# Nanobody design against a phage tail assembly protein

A methionine in a helix of the target, a phage tail assembly protein, lay against a cluster of hydrophobic side chains on the starting nanobody (VHH). The site also included acidic helix residues and a neighbouring strand.

Target sequence: MTERTTETEITFMHPFHLKSLSEPLEAGTYRLVVDEELIEGLSFTAYRRVATHLELPAISVAMTRRQFLQVSSAEIDEALVRDAANMDAGAQ

Starting binder sequence: EVQLVESGGGLVKPGGSLRLSCAASGFTDSIDLMFWFRQAPGKEREFVSAISRGGSTKYADSVKGRFTISRDNAKNSLYLQMNSLRAEDTAVYYCVTRVQLIGGATLYWGQGTLVTVSS

Modelled complex:
Amino acid sequence: MTERTTETEITFMHPFHLKSLSEPLEAGTYRLVVDEELIEGLSFTAYRRVATHLELPAISVAMTRRQFLQVSSAEIDEALVRDAANMDAGAQ
Amino acid sequence: EVQLVESGGGLVKPGGSLRLSCAASGFTDSIDLMFWFRQAPGKEREFVSAISRGGSTKYADSVKGRFTISRDNAKNSLYLQMNSLRAEDTAVYYCVTRVQLIGGATLYWGQGTLVTVSS
Repeated sequence: MTERTTETEITFMHPFHLKSLSEPLEAGTYRLVVDEELIEGLSFTAYRRVATHLELPAISVAMTRRQFLQVSSAEIDEALVRDAANMDAGAQ
Repeated sequence: EVQLVESGGGLVKPGGSLRLSCAASGFTDSIDLMFWFRQAPGKEREFVSAISRGGSTKYADSVKGRFTISRDNAKNSLYLQMNSLRAEDTAVYYCVTRVQLIGGATLYWGQGTLVTVSS
């Protein structure tokens, strides 16, 4: 295979921001899509990551058209820790 | 079965230090986030600090510069180094994990460890 795509889920419990967007995204579970390409010229099979996209809107939102926003793993990690900080003092 | 066991709490004088630990066991899914929350007597639970699997961190303003969060992914352990402790840091400290599942995420809470800062 010259290319492959892996899909995972990521959940935000609060509205969150990404640097590439001016508006916050709604809380929910999102699909995260990782594209990889085969590295040619090796004596074994290996893949390099080419792109990571966050599929918009959240999985639970019914829509006929979906958008894919390119992101980095660092950006997603930073958004997750900010989401954790919004778990406020009344949550039980 | 899933367990979170906190340790390292105790009595310490203002200006002192403590190191909290949390051992996580029984998790079959990846732990996205590990956090510390605290609850002082008569107050609501309050966020202290969080760390992602990738090492990104966040701190409450009240502890920034005094507390350091870390995790050991090989052991599924979480730590909180607390320096320059103040009386207002007195609270039960809770270890919390967040696990990504299909369709959502779930939180698990430890039993808590008491930290008392008193002269």

All structures were predicted, and every binding outcome was inferred from them rather than measured. Numbering is sequential along each chain and follows no antibody scheme. Each candidate was compared with the parent sequence, the best design so far, and only improvements were carried forward.

## 1. Ser52Arg and Arg98Ala

Binder Ser52 in CDR2 hydrogen-bonded to target Asp77, while Arg98 in CDR3 bonded to the target's Thr11 backbone and salt-bridged its Asp83. Next to the parent sequence, this candidate was predicted to bind far worse. No reliable pose emerged. Losing the salt bridge or crowding Asp77 could have been responsible.

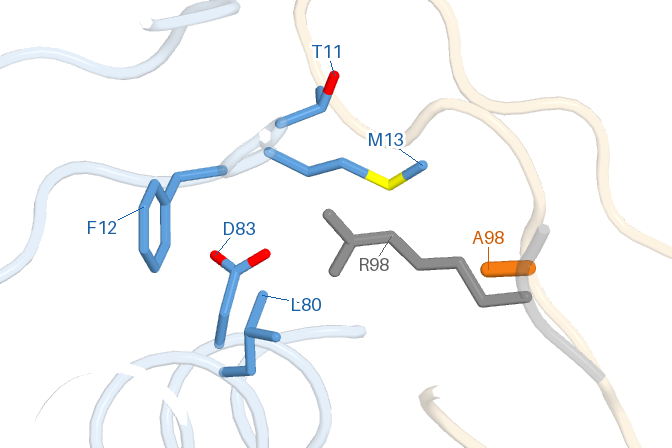
Arg98Ala overlaid on the parent pose, with the old side chain gray, the new one orange and target residues, including Thr11 and Asp83, blue. Each close-up shows one of several predicted models, with close polar atoms joined by dashes; the text counts only contacts that most of the models share.

## 2. Phe35Leu and Gln100Trp

Binder Phe35 in CDR1 touched target Ala84 and Met87. Gln100 in CDR3 lay along target Glu9, Ile10 and Thr11, hydrogen-bonding to the threonine's backbone and side chain. With both mutations introduced, predicted affinity fell sharply. Placement was uncertain, but tryptophan probably could not reproduce the glutamine's bonding.

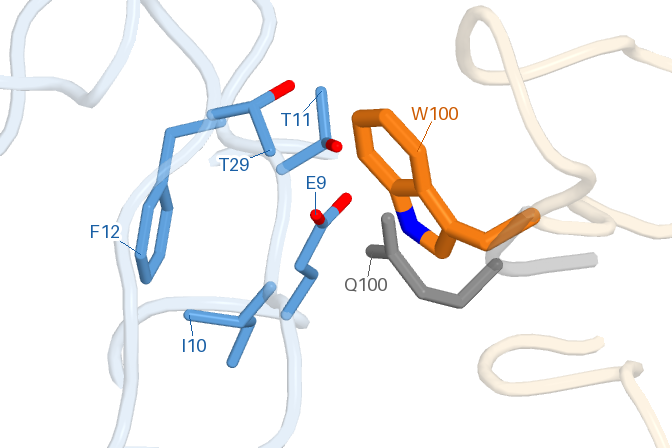
Gln100Trp overlaid on the parent pose beside target Glu9, Ile10 and Thr11.

## 3. Gly54Lys and Leu101Phe

Binder Gly54 in CDR2 grazed target Asp77, and Leu101 in CDR3 grazed target Glu9. The mutations hurt predicted binding and left no dependable pose. Such faint original contacts did not explain the loss.

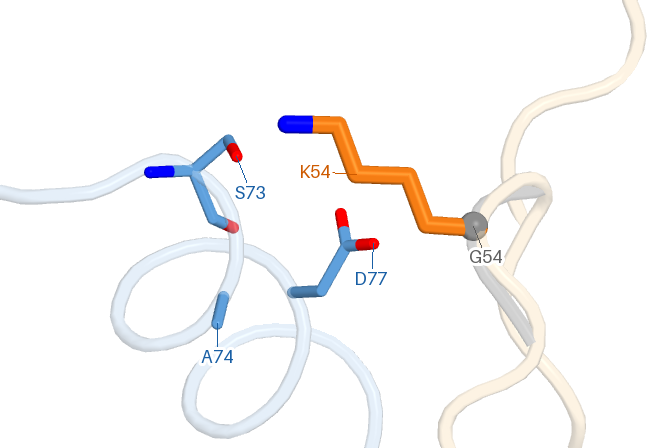
Gly54Lys overlaid on the parent pose near target Ser73, Ala74 and Asp77.

## 4. Gln100Leu and Ile102Thr

Binder Gln100 bonded to target Thr11, while Ile102 in the same loop hardly reached target Glu9. With these mutations in place, the modelled binder fell far short of the parent sequence. Its contacts were unresolved, but leucine's side chain cannot form hydrogen bonds, a likely cost.

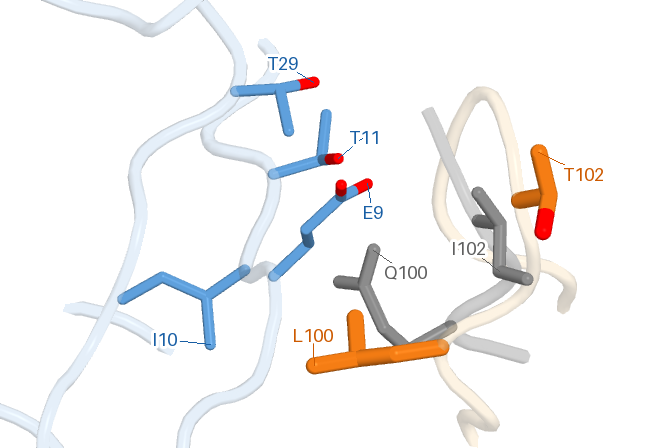
Gln100Leu and Ile102Thr beside target Glu9, Ile10 and Thr11.

## 5. Gln100Leu and Gly103Arg

Binder Gln100 held target Thr11, and the backbone of binder Gly103 hydrogen-bonded to target Glu9. Compared with the parent sequence, predicted binding was much weaker, with no trustworthy pose. Besides the lost amide, replacing a flexible glycine may have distorted CDR3.

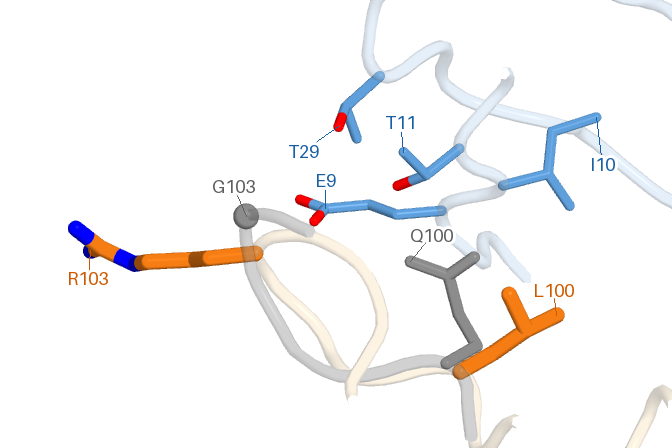
Gln100Leu and Gly103Arg near target Glu9, Thr11 and Thr29.

## 6. Leu33Val and Ile102His

Binder Leu33 in CDR1 rested on target Leu80 and Val81, while Ile102 skimmed target Glu9. With this pair introduced, predicted affinity rose, and the candidate became the parent sequence.

Val33 kept only target Leu80, but His102 packed against and hydrogen-bonded to target Glu9. Binder Arg98 gained target Met13, while binder Phe47 lost target Ala84 and Ser52 lost its bond to target Asp77. Giving the carboxylate a polar partner plausibly helped, although neither mutation was tested alone.

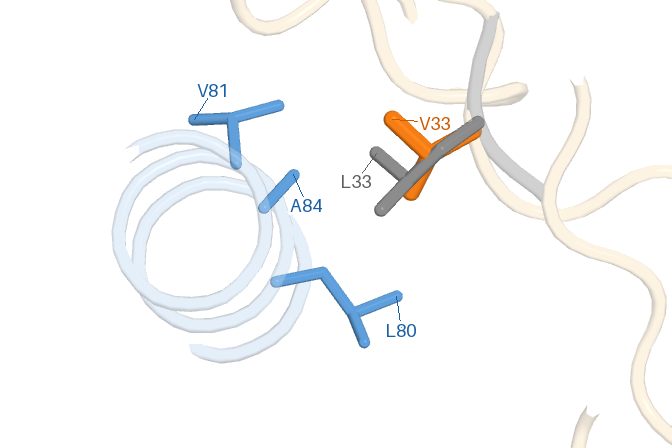
Leu33Val beside target Leu80, Val81 and Ala84.

## 7. Gln100Tyr and Leu101Asn

Binder Gln100 touched the target's Glu9 and Ile10 and bonded to its Thr11, while Leu101 brushed target Glu9. The changes badly hurt predicted binding. No convincing pose resulted, though tyrosine may have fitted poorly where the slimmer amide had sat.

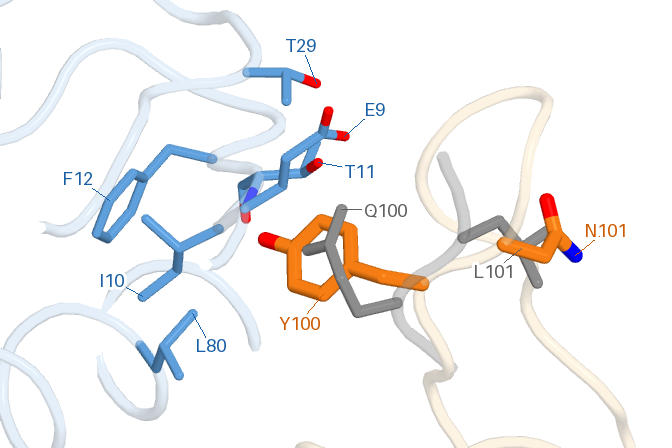
Gln100Tyr and Leu101Asn overlaid on the parent pose near target Glu9, Ile10 and Thr11.

## 8. His102Ile and Thr106Asp

Binder His102 bonded to target Glu9, whereas Thr106 in CDR3 had no lasting contact. With both replaced, the binder was predicted to greatly underperform the parent sequence. The pose was uncertain. Removing the glutamate's partner and adding negative charge near an acidic site were both plausible causes.

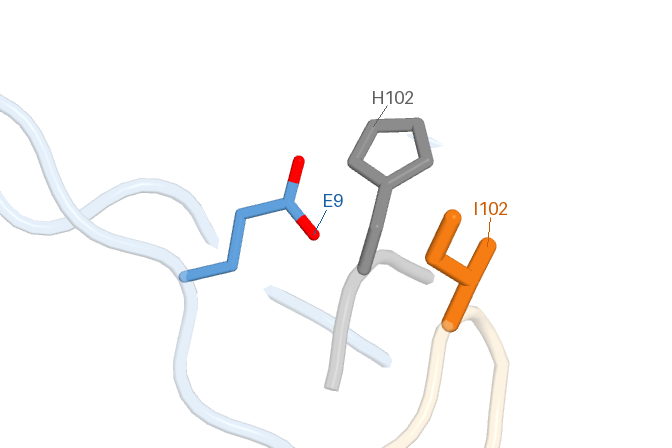
His102Ile beside target Glu9.

## 9. Lys58Tyr and Gly104Tyr

Binder Lys58 in CDR2 spanned target Val81, Arg82 and Ala85, and Gly104 in CDR3 grazed target Glu9, Thr11 and Thr29. Against the parent sequence, modelled binding was far worse. Tyr58 retained only target Val81, Tyr104 brushed target Thr11, and binder Arg98 lost target Met13. Reduced helix packing or a strained CDR3 may have contributed.

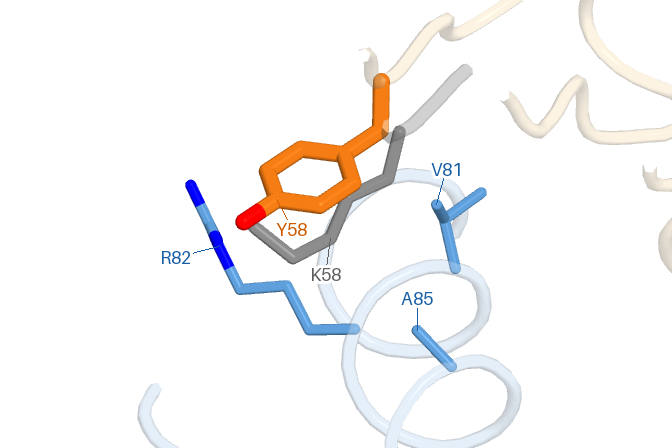
Lys58Tyr beside target Val81, Arg82 and Ala85.

## 10. Ser52Ala and Gly54Glu

Binder Ser52 sat against target Asp77, which binder Gly54 touched lightly. Once both were mutated, computed affinity dropped steeply, and no reliable pose remained. Glutamate may have been repelled by the aspartate, while alanine removed a potential hydrogen-bond donor.

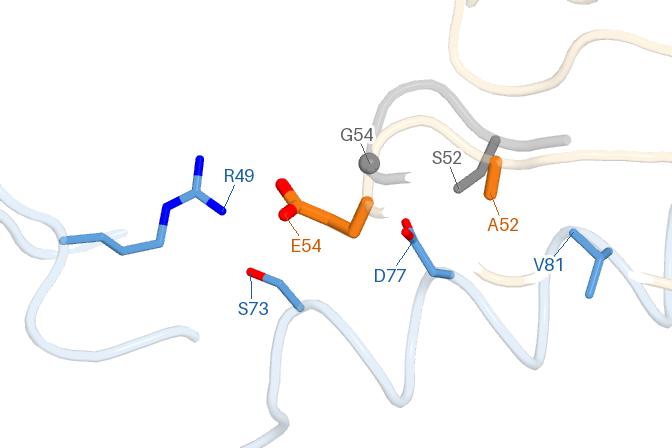
Gly54Glu and Ser52Ala near target Asp77 and Val81.

## 11. Ser56Val and Ala105Val

Binder Ser56 in CDR2 contacted target Asp77 and Glu78, and Ala105 in CDR3 contacted target Thr11. The pair helped predicted binding and was carried forward.

Both valines kept those contacts, and Val105 also reached target Met13, which binder Arg98 released. Binder Ser52 and the Gly54 backbone gained hydrogen bonds to target Asp77. The modest extra bulk may have filled gaps and settled CDR2, but the contributions could not be separated.

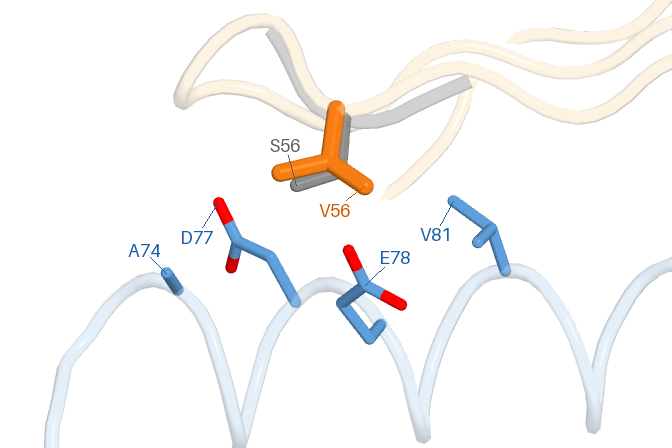
Ser56Val beside target Asp77 and Glu78.

## 12. Lys58Leu and Leu107Phe

Binder Lys58 lay across target Val81, Arg82 and Ala85, and Leu107 in CDR3 touched target Met87. With the mutations in place, the modelled binder roughly matched the parent sequence, which was retained. Leu58 lost target Ala85 while Phe107 added target Met13, possibly an even trade.

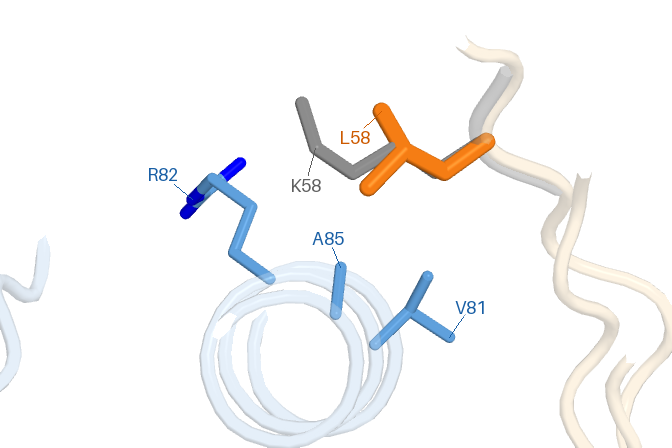
Lys58Leu beside target Val81, Arg82 and Ala85.

## 13. Lys58Trp and Gly103His

Binder Lys58 covered target Val81, Arg82 and Ala85, and the Gly103 backbone bonded to target Glu9 and Thr29. Next to the parent sequence, this candidate was predicted to bind much worse. Trp58 lost target Ala85, His103 lost the backbone bonds, and binder His102 stopped packing against target Glu9. The loop may have needed glycine to approach the strand.

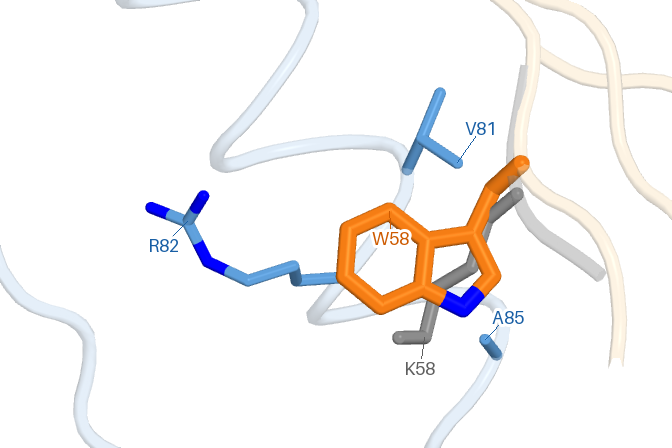
Lys58Trp beside target Val81, Arg82 and Ala85.

## 14. Phe35Ile and Ile51Val

Binder Phe35 rested on target Ala84 and Met87, while Ile51 in CDR2 scarcely reached target Val81. With these mutations introduced, predicted affinity rose, giving a new parent sequence. Both positions kept their contacts, and binder Arg45 lost target Ala89. The contacts did not explain the gain.

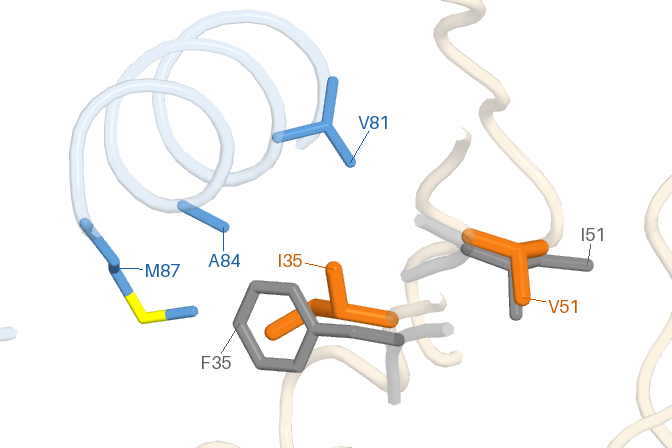
Phe35Ile and Ile51Val near target Val81, Ala84 and Met87.

## 15. Val33Ile and Leu107Phe

Binder Val33 touched target Leu80 and Ala84, and Leu107 touched target Met87. The pair left predicted binding about the same and was not kept. Ile33 added target Val81 and Phe107 added target Met13, but binder Ile35 lost target Ala84 and binder Ala50 lost target Val81. Packing seemed merely redistributed.

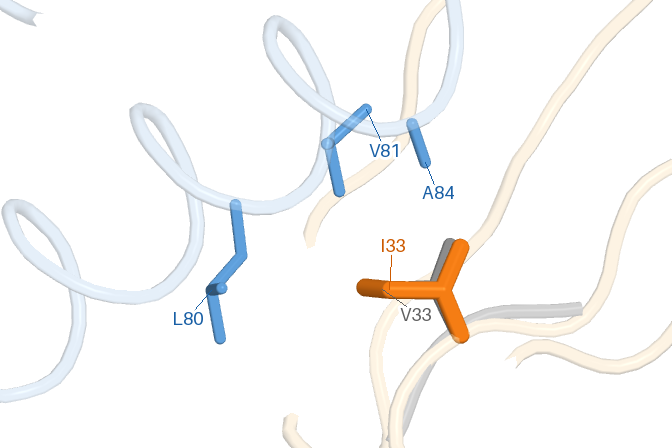
Val33Ile beside target Leu80, Val81 and Ala84.

## 16. Val56Ile and Thr106Tyr

Binder Val56 lay against target Asp77 and Glu78, while Thr106 had no consistent partner. Carrying both changes, the binder was predicted to roughly equal the parent sequence. Ile56 kept the same contacts and Tyr106 found none, which probably explained the tie.

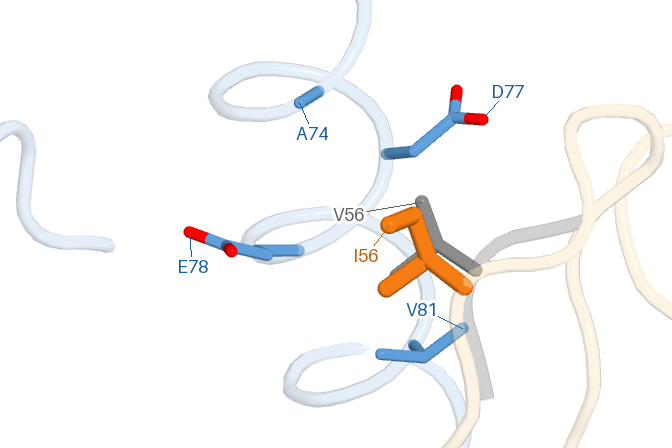
Val56Ile beside target Asp77 and Glu78.

## 17. Gln100Tyr and His102Ile

Binder Gln100 and His102 hydrogen-bonded to target Thr11 and Glu9, respectively. Relative to the parent sequence, predicted binding was far weaker. Tyr100 bonded to the target's Thr11 backbone but not its side chain, Ile102 had no stable contact, and binder Gly103 lost its backbone bonds. The polar network along the strand seemed largely undone.

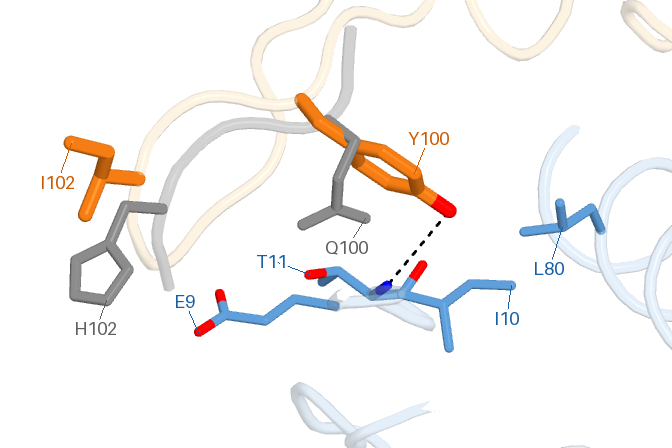
Gln100Tyr and His102Ile near target Glu9, Ile10 and Thr11.

## 18. Ile35Leu and Val56Met

Binder Ile35 contacted target Ala84 and Met87, and Val56 contacted target Asp77 and Glu78. With both mutated, predicted affinity held about steady, and the parent sequence stayed. Met56 added target Ala74 and binder Arg98 gained target Ala84. Meanwhile, Leu35 lost target Met87, binder Ala50 lost target Val81, and binder Gly54 lost its bond to target Asp77. These changes may have cancelled.

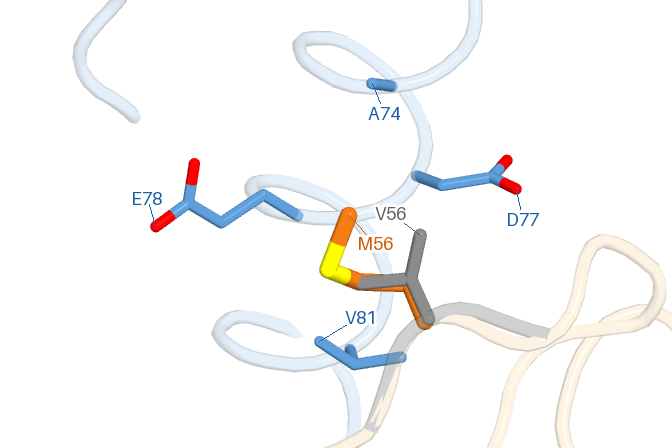
Val56Met beside target Ala74, Asp77 and Glu78.

## What the predictions favored

Candidate 14 was best overall, carrying Leu33Val, Phe35Ile, Ile51Val, Ser56Val, Ile102His and Ala105Val. It was predicted to bind far better than the start, with moderate confidence in its interface.

Final binder sequence: EVQLVESGGGLVKPGGSLRLSCAASGFTDSIDVMIWFRQAPGKEREFVSAVSRGGVTKYADSVKGRFTISRDNAKNSLYLQMNSLRAEDTAVYYCVTRVQLHGGVTLYWGQGTLVTVSS

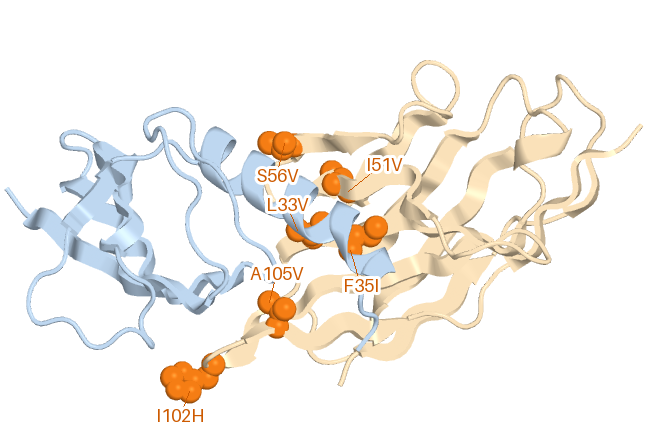
The final complex, with the target pale blue, the binder pale orange and side chains that differ from the start as orange spheres.

Along the target strand, the predictions favored hydrogen bonding from CDR3: Gln100 to target Thr11, His102 to target Glu9, and the Gly103 backbone to target Glu9 and Thr29. Binder Arg98 linked that strand to the target helix through Asp83, and binder Val105 covered target Met13.

Along the helix, they favored aliphatic side chains at binder positions 33 and 35, facing target Leu80, Ala84 and Met87, with binder Phe37 and Leu107 also against the methionine. Target Asp77 was suited by binder Ser52, Gly54 and a hydrophobic residue at 56, while binder Lys58 spanned target Val81, Arg82 and Ala85.

Because mutations came in pairs, single-position preferences remained inferences. Further bulk at binder positions 33, 56 or 107 brought no net gain. The predictions disfavored candidates that replaced binder Arg98, Gln100 or His102, put aromatics at 58, added acidic residues, or gave side chains to the glycines at 54, 103 and 104.